Engineer: The target is an EthD domain-containing protein from Pseudomonadota.

Target sequence: MITMIVFVTRKTDLSYDEFSDYWLNRHAPLVKSVPEFMRHVRKYVQHHRAPGGEAVAPFGDSPDYDGVGEIWFDSREAMKAAFEEPRYLEVIRPDEKKFFDASRCLSFIGDEHIMTDTLIPTSS

Starting minibinder: SNRFAEMFGLNDDNADEVYEDFLEIYQKHLEFYEQKRREAEEDGDEEALEDAEEDVEEYKEIIRDLKEGYREFLRERRRRRQ

Co-folded model of the target and the binder:
Amino acid sequence: MITMIVFVTRKTDLSYDEFSDYWLNRHAPLVKSVPEFMRHVRKYVQHHRAPGGEAVAPFGDSPDYDGVGEIWFDSREAMKAAFEEPRYLEVIRPDEKKFFDASRCLSFIGDEHIMTDTLIPTSS
Amino acid sequence: SNRFAEMFGLNDDNADEVYEDFLEIYQKHLEFYEQKRREAEEDGDEEALEDAEEDVEEYKEIIRDLKEGYREFLRERRRRRQ
Repeated sequence: MITMIVFVTRKTDLSYDEFSDYWLNRHAPLVKSVPEFMRHVRKYVQHHRAPGGEAVAPFGDSPDYDGVGEIWFDSREAMKAAFEEPRYLEVIRPDEKKFFDASRCLSFIGDEHIMTDTLIPTSS
Repeated sequence: SNRFAEMFGLNDDNADEVYEDFLEIYQKHLEFYEQKRREAEEDGDEEALEDAEEDVEEYKEIIRDLKEGYREFLRERRRRRQ
């Protein structure tokens, strides 16, 4: 299983709140509505700035990006198939152009190593 | 630092495969937009033609940058192994 990690930078004409709202409430539902793409996806997570997210980075300077997207695939072949889908290009890619600046984004392809294999239960 | 390696979190063991995967993805994207350009020309749709031409040029640049970054990565890897 592999993870595609994208460090996302917003378009310069958007405020952070405009970017965050669009990505969460418009873009994510659109992506989830495309079964040709989603059939390849095992998990999809977005990281938006936490409340009070001006905390100092523990290992250096804070990165200059607005969020992090993570998408899990069973294999590199599944990832390729997802991004080769015509419906990705017809529906998802044009919507990406509305809110983030691809030229300022970074991608990382991760081989996931889980250090703990269970979630800590929360009180019901 | 190498842009290709930074973009994709590469090491000497995975770089060739990641390069080939994304080259294939981006070439398919280019073919898709080249087809959209042909359709816009046949239809006489000036707005669709302009949009498709922008996308074609974008993906040509993306592919060029990927190839250049990979060549630089290979040169750097060779220097480390000497």

Analyst: All structures and outcomes here are computed predictions, not measurements.

Engineer: What does changing the binder's lysine 28 to alanine do? The lysine rests against the target's Glu84.

Analyst: The variant ranks about the same, so the starting design remains the running best. Alanine still touches Glu84, suggesting that the lysine's length and charge add little.

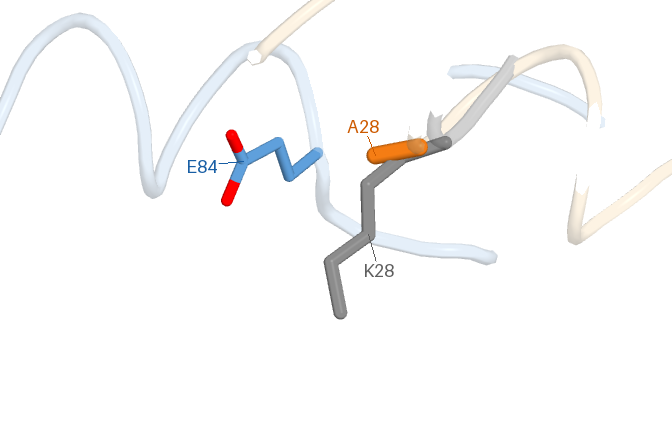
Lysine 28 to alanine, with the old side chain gray, the new one orange and the target's Glu84 blue. The close-ups each come from a single predicted structure, whose polar contacts are dashed; a bond that most other predictions lack is treated as absent in the text.

Engineer: How about arginine 3 to proline with glycine 9 to alanine? Arg3 has no stable target contact, and Gly9 grazes the target's Ser107 and Phe108.

Analyst: That is a predicted gain, and both substitutions enter the running best. Ala9 makes a backbone-to-backbone hydrogen bond with Ser107 and leans on Phe108. Alanine may steady helix 1 against this target strand, though this variant cannot separate the two changes.

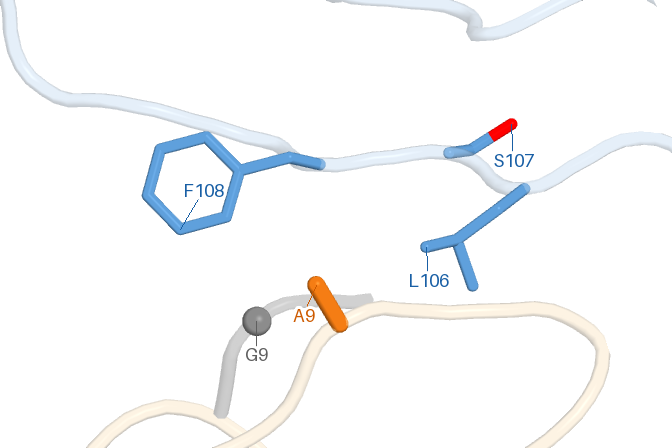
Glycine 9 to alanine, beside the target's Leu106, Ser107 and Phe108.

Engineer: And methionine 7 to alanine with isoleucine 62 to aspartate? Met7 hydrogen-bonds to the target's Ser107, backbone to backbone, while Ile62 in helix 3 has no regular target partner.

Analyst: It ranks far worse. Ala7 keeps the bond, but the binder's Phe22 loses the target's Met79. A charge at position 62 might disturb the binder's own packing, but the contacts don't establish a cause.

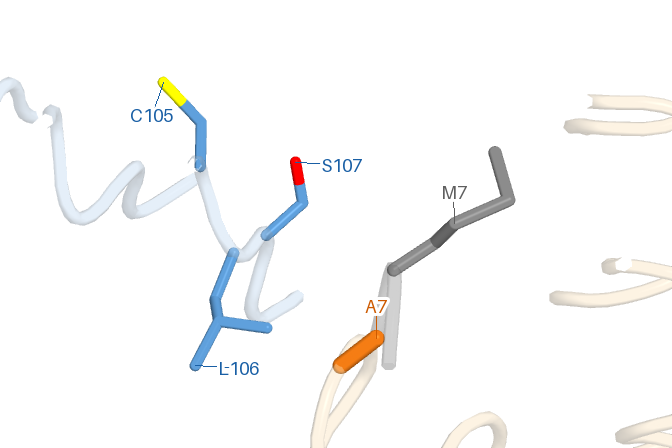
Methionine 7 to alanine, near the target's Cys105, Leu106 and Ser107.

Engineer: In helix 2, what about phenylalanine 22 to methionine and isoleucine 25 to tryptophan? Phe22 touches the target's Met4, Met79 and Ile109, and Ile25 its Lys80 and Phe83.

Analyst: The calculation strongly disfavors the pair. The binder can't be placed reliably, so its new contacts are unknown. Tryptophan may be too bulky, or the phenylalanine ring may be missed.

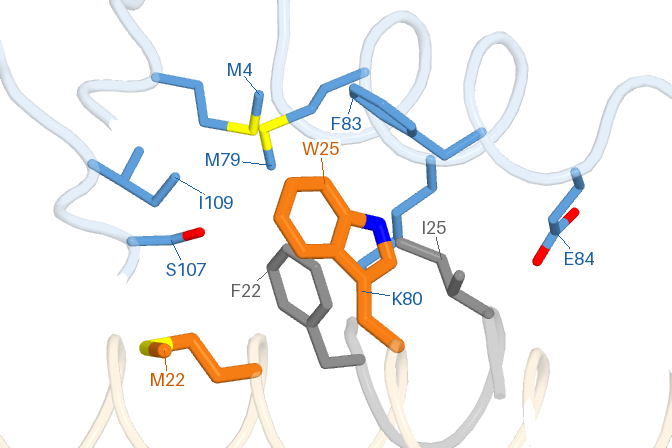
Isoleucine 25 to tryptophan and phenylalanine 22 to methionine, among target residues including Met4, Met79, Lys80, Phe83 and Ile109.

Engineer: What happens with lysine 36 to glutamate? The lysine just brushes the target's Glu90.

Analyst: The ranking is essentially unchanged, and the running best keeps lysine. Glu36 makes no persistent target contact, so this position is probably too peripheral for a charge reversal to matter.

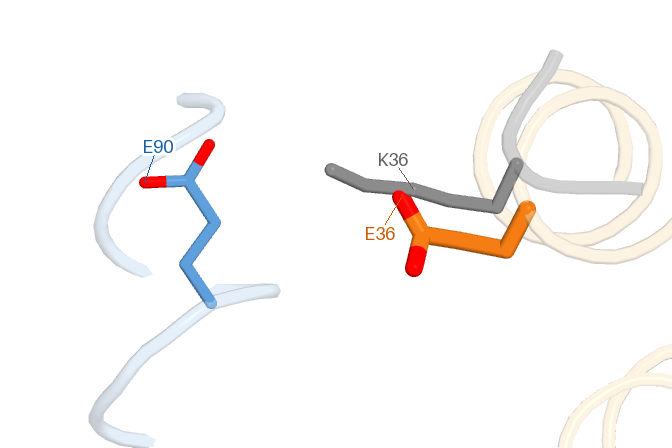
Lysine 36 to glutamate, shown with the target's Glu90.

Engineer: Take glutamate 24 to tryptophan with glutamate 58 to tryptophan. Glu24 forms a salt bridge with the target's Lys80 but lies against its like-charged Glu84. Glu58 bridges to the target's Arg93 and Lys97.

Analyst: Predicted binding is weaker. Trp24 lies on Lys80 and hydrogen-bonds to Glu84, while Trp58 meets the target's Ala102. These contacts apparently fail to make up for the lost salt bridges, though either substitution could be responsible.

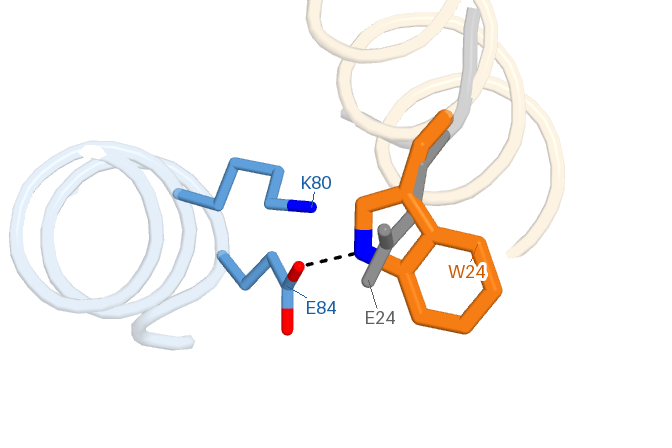
Glutamate 24 to tryptophan, beside the target's Lys80 and Glu84.

Engineer: What about returning alanine 9 to glycine while keeping Pro3? Ala9 has that backbone bond to the target's Ser107 and touches its Phe108.

Analyst: This ranks worse, so alanine stays. Gly9 only skims Phe108, and both it and the binder's Met7 lose their backbone bonds to Ser107. Alanine therefore contributes in its own right, probably through its methyl group and less flexible backbone.

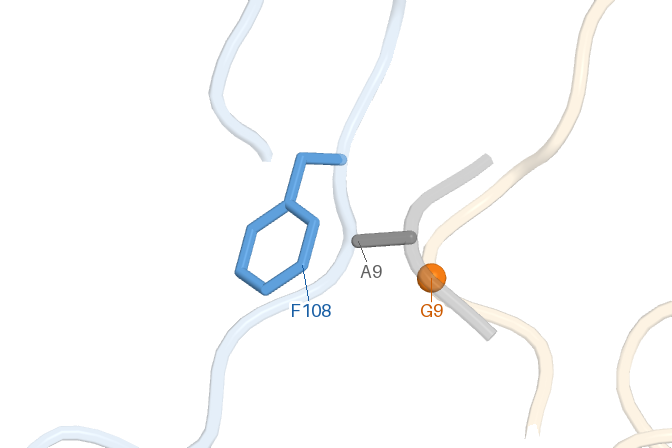
Alanine 9 to glycine near the target's Phe108, with the old binder overlaid on the new pose.

Engineer: How does glutamate 20 to leucine fare with aspartate 21 to glycine? Glu20 has no stable target contact. Asp21 forms salt bridges with the target's Arg76 and Lys80 and sits against its Met79.

Analyst: The predicted loss is large. Leu20 finds no partner, and Gly21 hardly reaches Lys80. Helix 1 also trades its backbone bonds to the target's Ser107 for packing along that strand. The missing salt bridges are a plausible cause, but the pair alone can't show that.

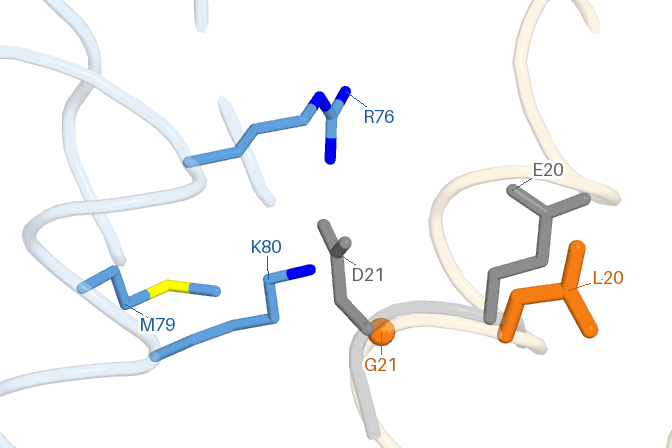
Aspartate 21 to glycine and glutamate 20 to leucine, with the target's Arg76, Met79 and Lys80.

Engineer: And methionine 7 to alanine alone, where the backbone bonds to the target's Ser107?

Analyst: It ranks about level with the running best and isn't carried forward. The bond survives, as it needs no particular side chain. That points to Asp62, alone or in combination, as the source of the earlier pair's loss.

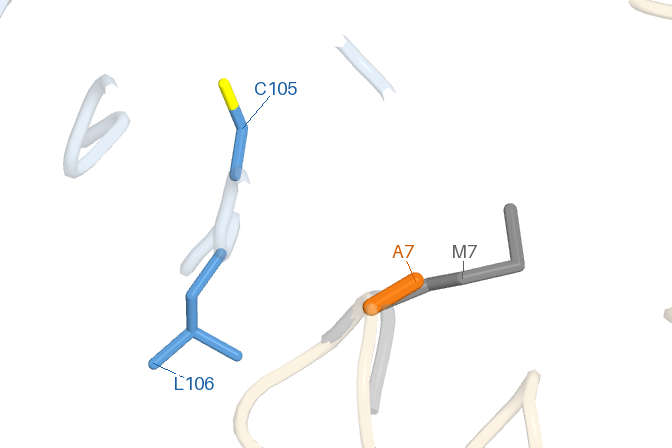
Methionine 7 to alanine, beside the target's Cys105 and Leu106.

Engineer: What about aspartate 21 to glycine alone? That aspartate pairs with the target's Arg76 and Lys80.

Analyst: Predicted binding is far weaker, even without Leu20. The salt bridges vanish again, and helix 1 shifts its contacts as before. Glycine offers no charge to this basic patch and may also loosen helix 2.

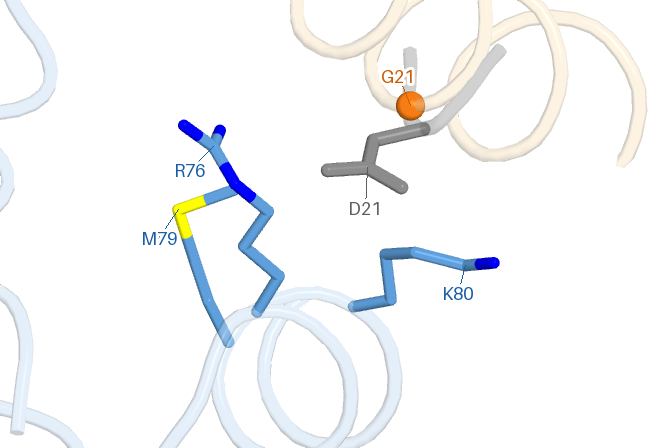
Aspartate 21 to glycine, facing the target's Arg76, Met79 and Lys80.

Engineer: How does glutamate 24 to aspartate compare? The glutamate bridges to the target's Lys80 and touches its Glu84.

Analyst: The calculation disfavors it. Asp24 retains the salt bridge and lies against Lys80, but loses the packing with Glu84 while staying near its negative charge. Since charge is preserved, glutamate's reach or greater preference for helices probably matters.

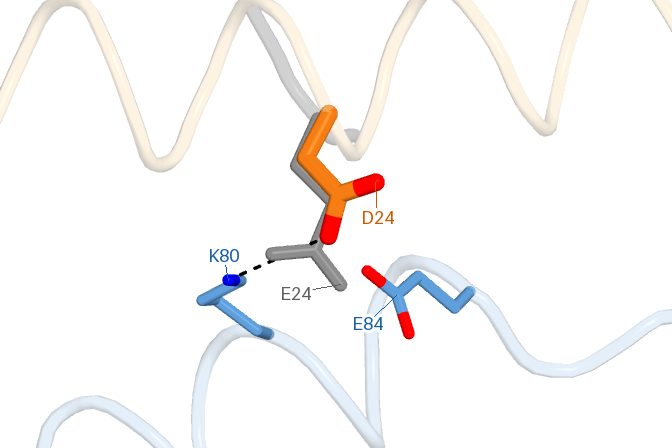
Glutamate 24 to aspartate, with the target's Lys80 and Glu84.

Engineer: Consider aspartate 21 to proline with phenylalanine 32 to tryptophan. Asp21 holds those bridges to the target's Arg76 and Lys80, and Phe32 covers its Pro86, Leu89 and Glu90.

Analyst: This variant ranks far worse. Trp32 keeps the same neighbors, while Pro21 only grazes the target's Arg76 and Met79. Proline is the likelier cause, since it removes the charge and tends to break helices, but the tryptophan's effect isn't isolated.

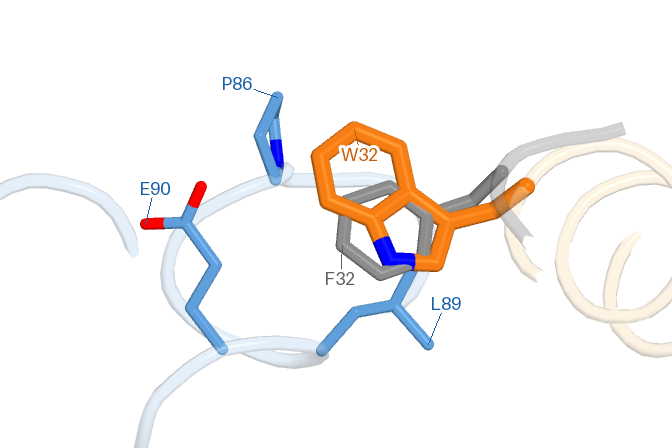
Phenylalanine 32 to tryptophan, against the target's Pro86, Leu89 and Glu90.

Engineer: In helix 3, what does tyrosine 59 to threonine do? The tyrosine hydrogen-bonds to the target's Arg93.

Analyst: It ranks better and becomes the running best. Thr59 has no lasting target contact. In helix 1, Met7 and Ala9 give up their backbone bonds to the target's Ser107, Met7 packs there instead, and Leu10 settles on the target's Leu106 and Phe108. The same shift accompanies the disfavored Gly21 variants, so the contacts don't explain the gain.

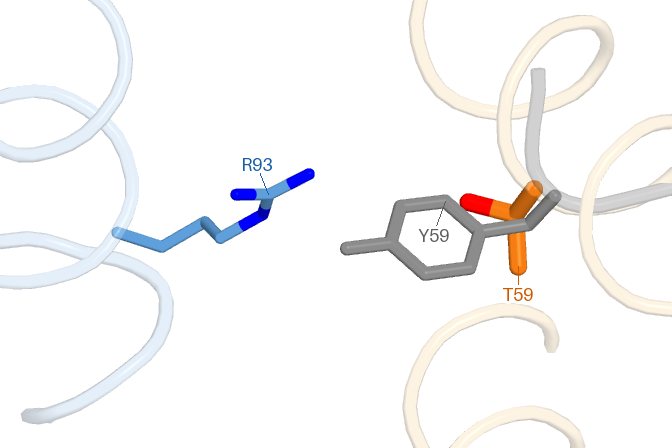
Tyrosine 59 to threonine, near the target's Arg93.

Engineer: From that design, what about glutamate 6 to lysine? Glu6 rests on the target's Leu106.

Analyst: The result is a predicted loss. Lys6 only brushes the target's Cys105 and Leu106. Helix 1 regains its earlier backbone bonds while its Leu10 loses its packing, so glutamate may help support the newer arrangement.

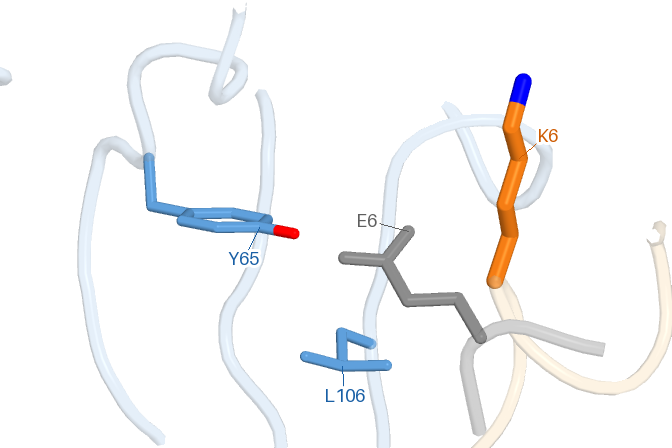
Glutamate 6 to lysine, with the target's Tyr65 and Leu106.

Engineer: And phenylalanine 22 to methionine by itself? The ring now lies against the target's Ile109.

Analyst: Predicted binding weakens. Met22 makes no consistent target contact, and the binder's Val18 also loses Ile109. A rigid ring seems to fill this hydrophobic spot better than a flexible chain.

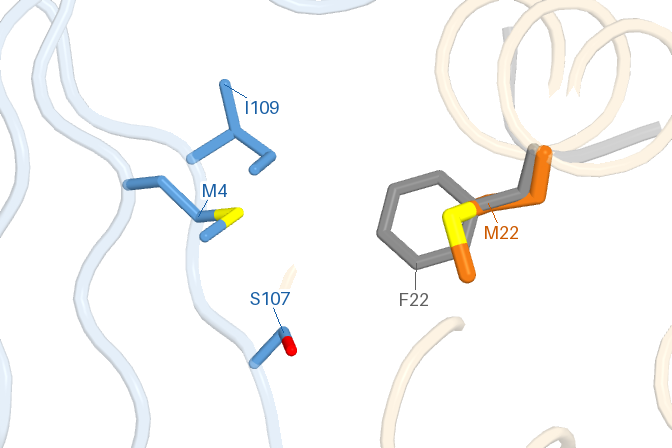
Phenylalanine 22 to methionine, near the target's Met4, Ser107 and Ile109.

Engineer: What about leucine 10 to glutamate with glutamate 17 to lysine? Leu10 touches the target's Leu106 and Phe108. Glu17 lies against the target's Arg76 and hydrogen-bonds to it through its own backbone.

Analyst: The pair is heavily disfavored by the calculation. Both new residues scarcely reach those partners. An acid beside hydrophobic residues and a positive charge beside arginine could each be costly, and their shares are unknown.

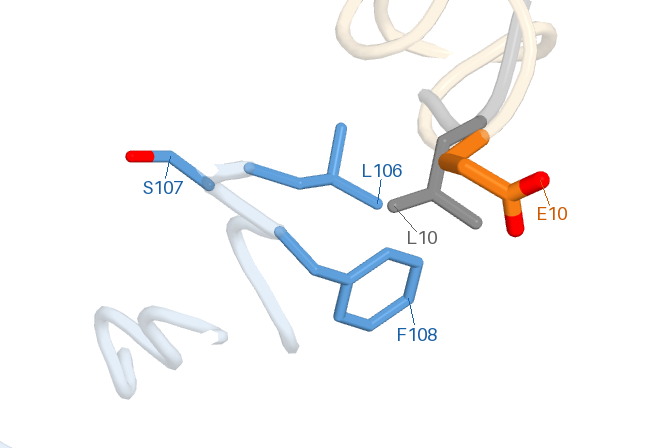
Leucine 10 to glutamate, beside the target's Leu106, Ser107 and Phe108.

Engineer: Which design is best overall?

Analyst: The one carrying arginine 3 to proline, glycine 9 to alanine and tyrosine 59 to threonine. It ranks far better than the start, and its interface is predicted with confidence.

Final sequence: SNPFAEMFALNDDNADEVYEDFLEIYQKHLEFYEQKRREAEEDGDEEALEDAEEDVEETKEIIRDLKEGYREFLRERRRRRQ

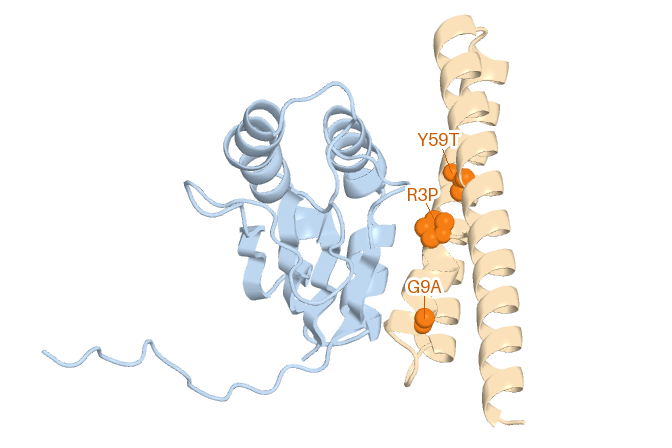
The whole final complex, with the target pale blue, the binder pale orange and side chains that differ from the start as orange spheres.

Engineer: So what does this target want from a binder?

Analyst: The predictions favor a helix 2 that combines acidic and hydrophobic side chains. The clearest preference is for Asp21 facing the target's Arg76 and Lys80, followed by glutamate at 24 for Lys80 and phenylalanine at 22 for the target's Ile109. The binder's Ile25, His29, Phe32 and Tyr33 cover the target's Phe83 and Leu89, and the binder's Asp55 and Glu58 pair with the target's Lys97, although none of these is tested alone.

Along the target strand from Leu106 to Ile109, the favored binder has Glu6, Ala9 and a hydrophobic Leu10, with Asn11 hydrogen-bonding to the strand's backbone. Threonine is favored over tyrosine at 59, for unclear reasons. Binder positions 7 and 28 tolerate alanine, and 36 tolerates glutamate, at least with Tyr59 present; in the final design, Lys36 forms a salt bridge with the target's Glu90.

The predictions argue against glycine at binder positions 9 or 21, lysine at 6, methionine at 22 and aspartate at 24. Paired substitutions also cast doubt on proline at 21, acids at 10 or 62, lysine at 17, and tryptophan at 24, 25 or 58.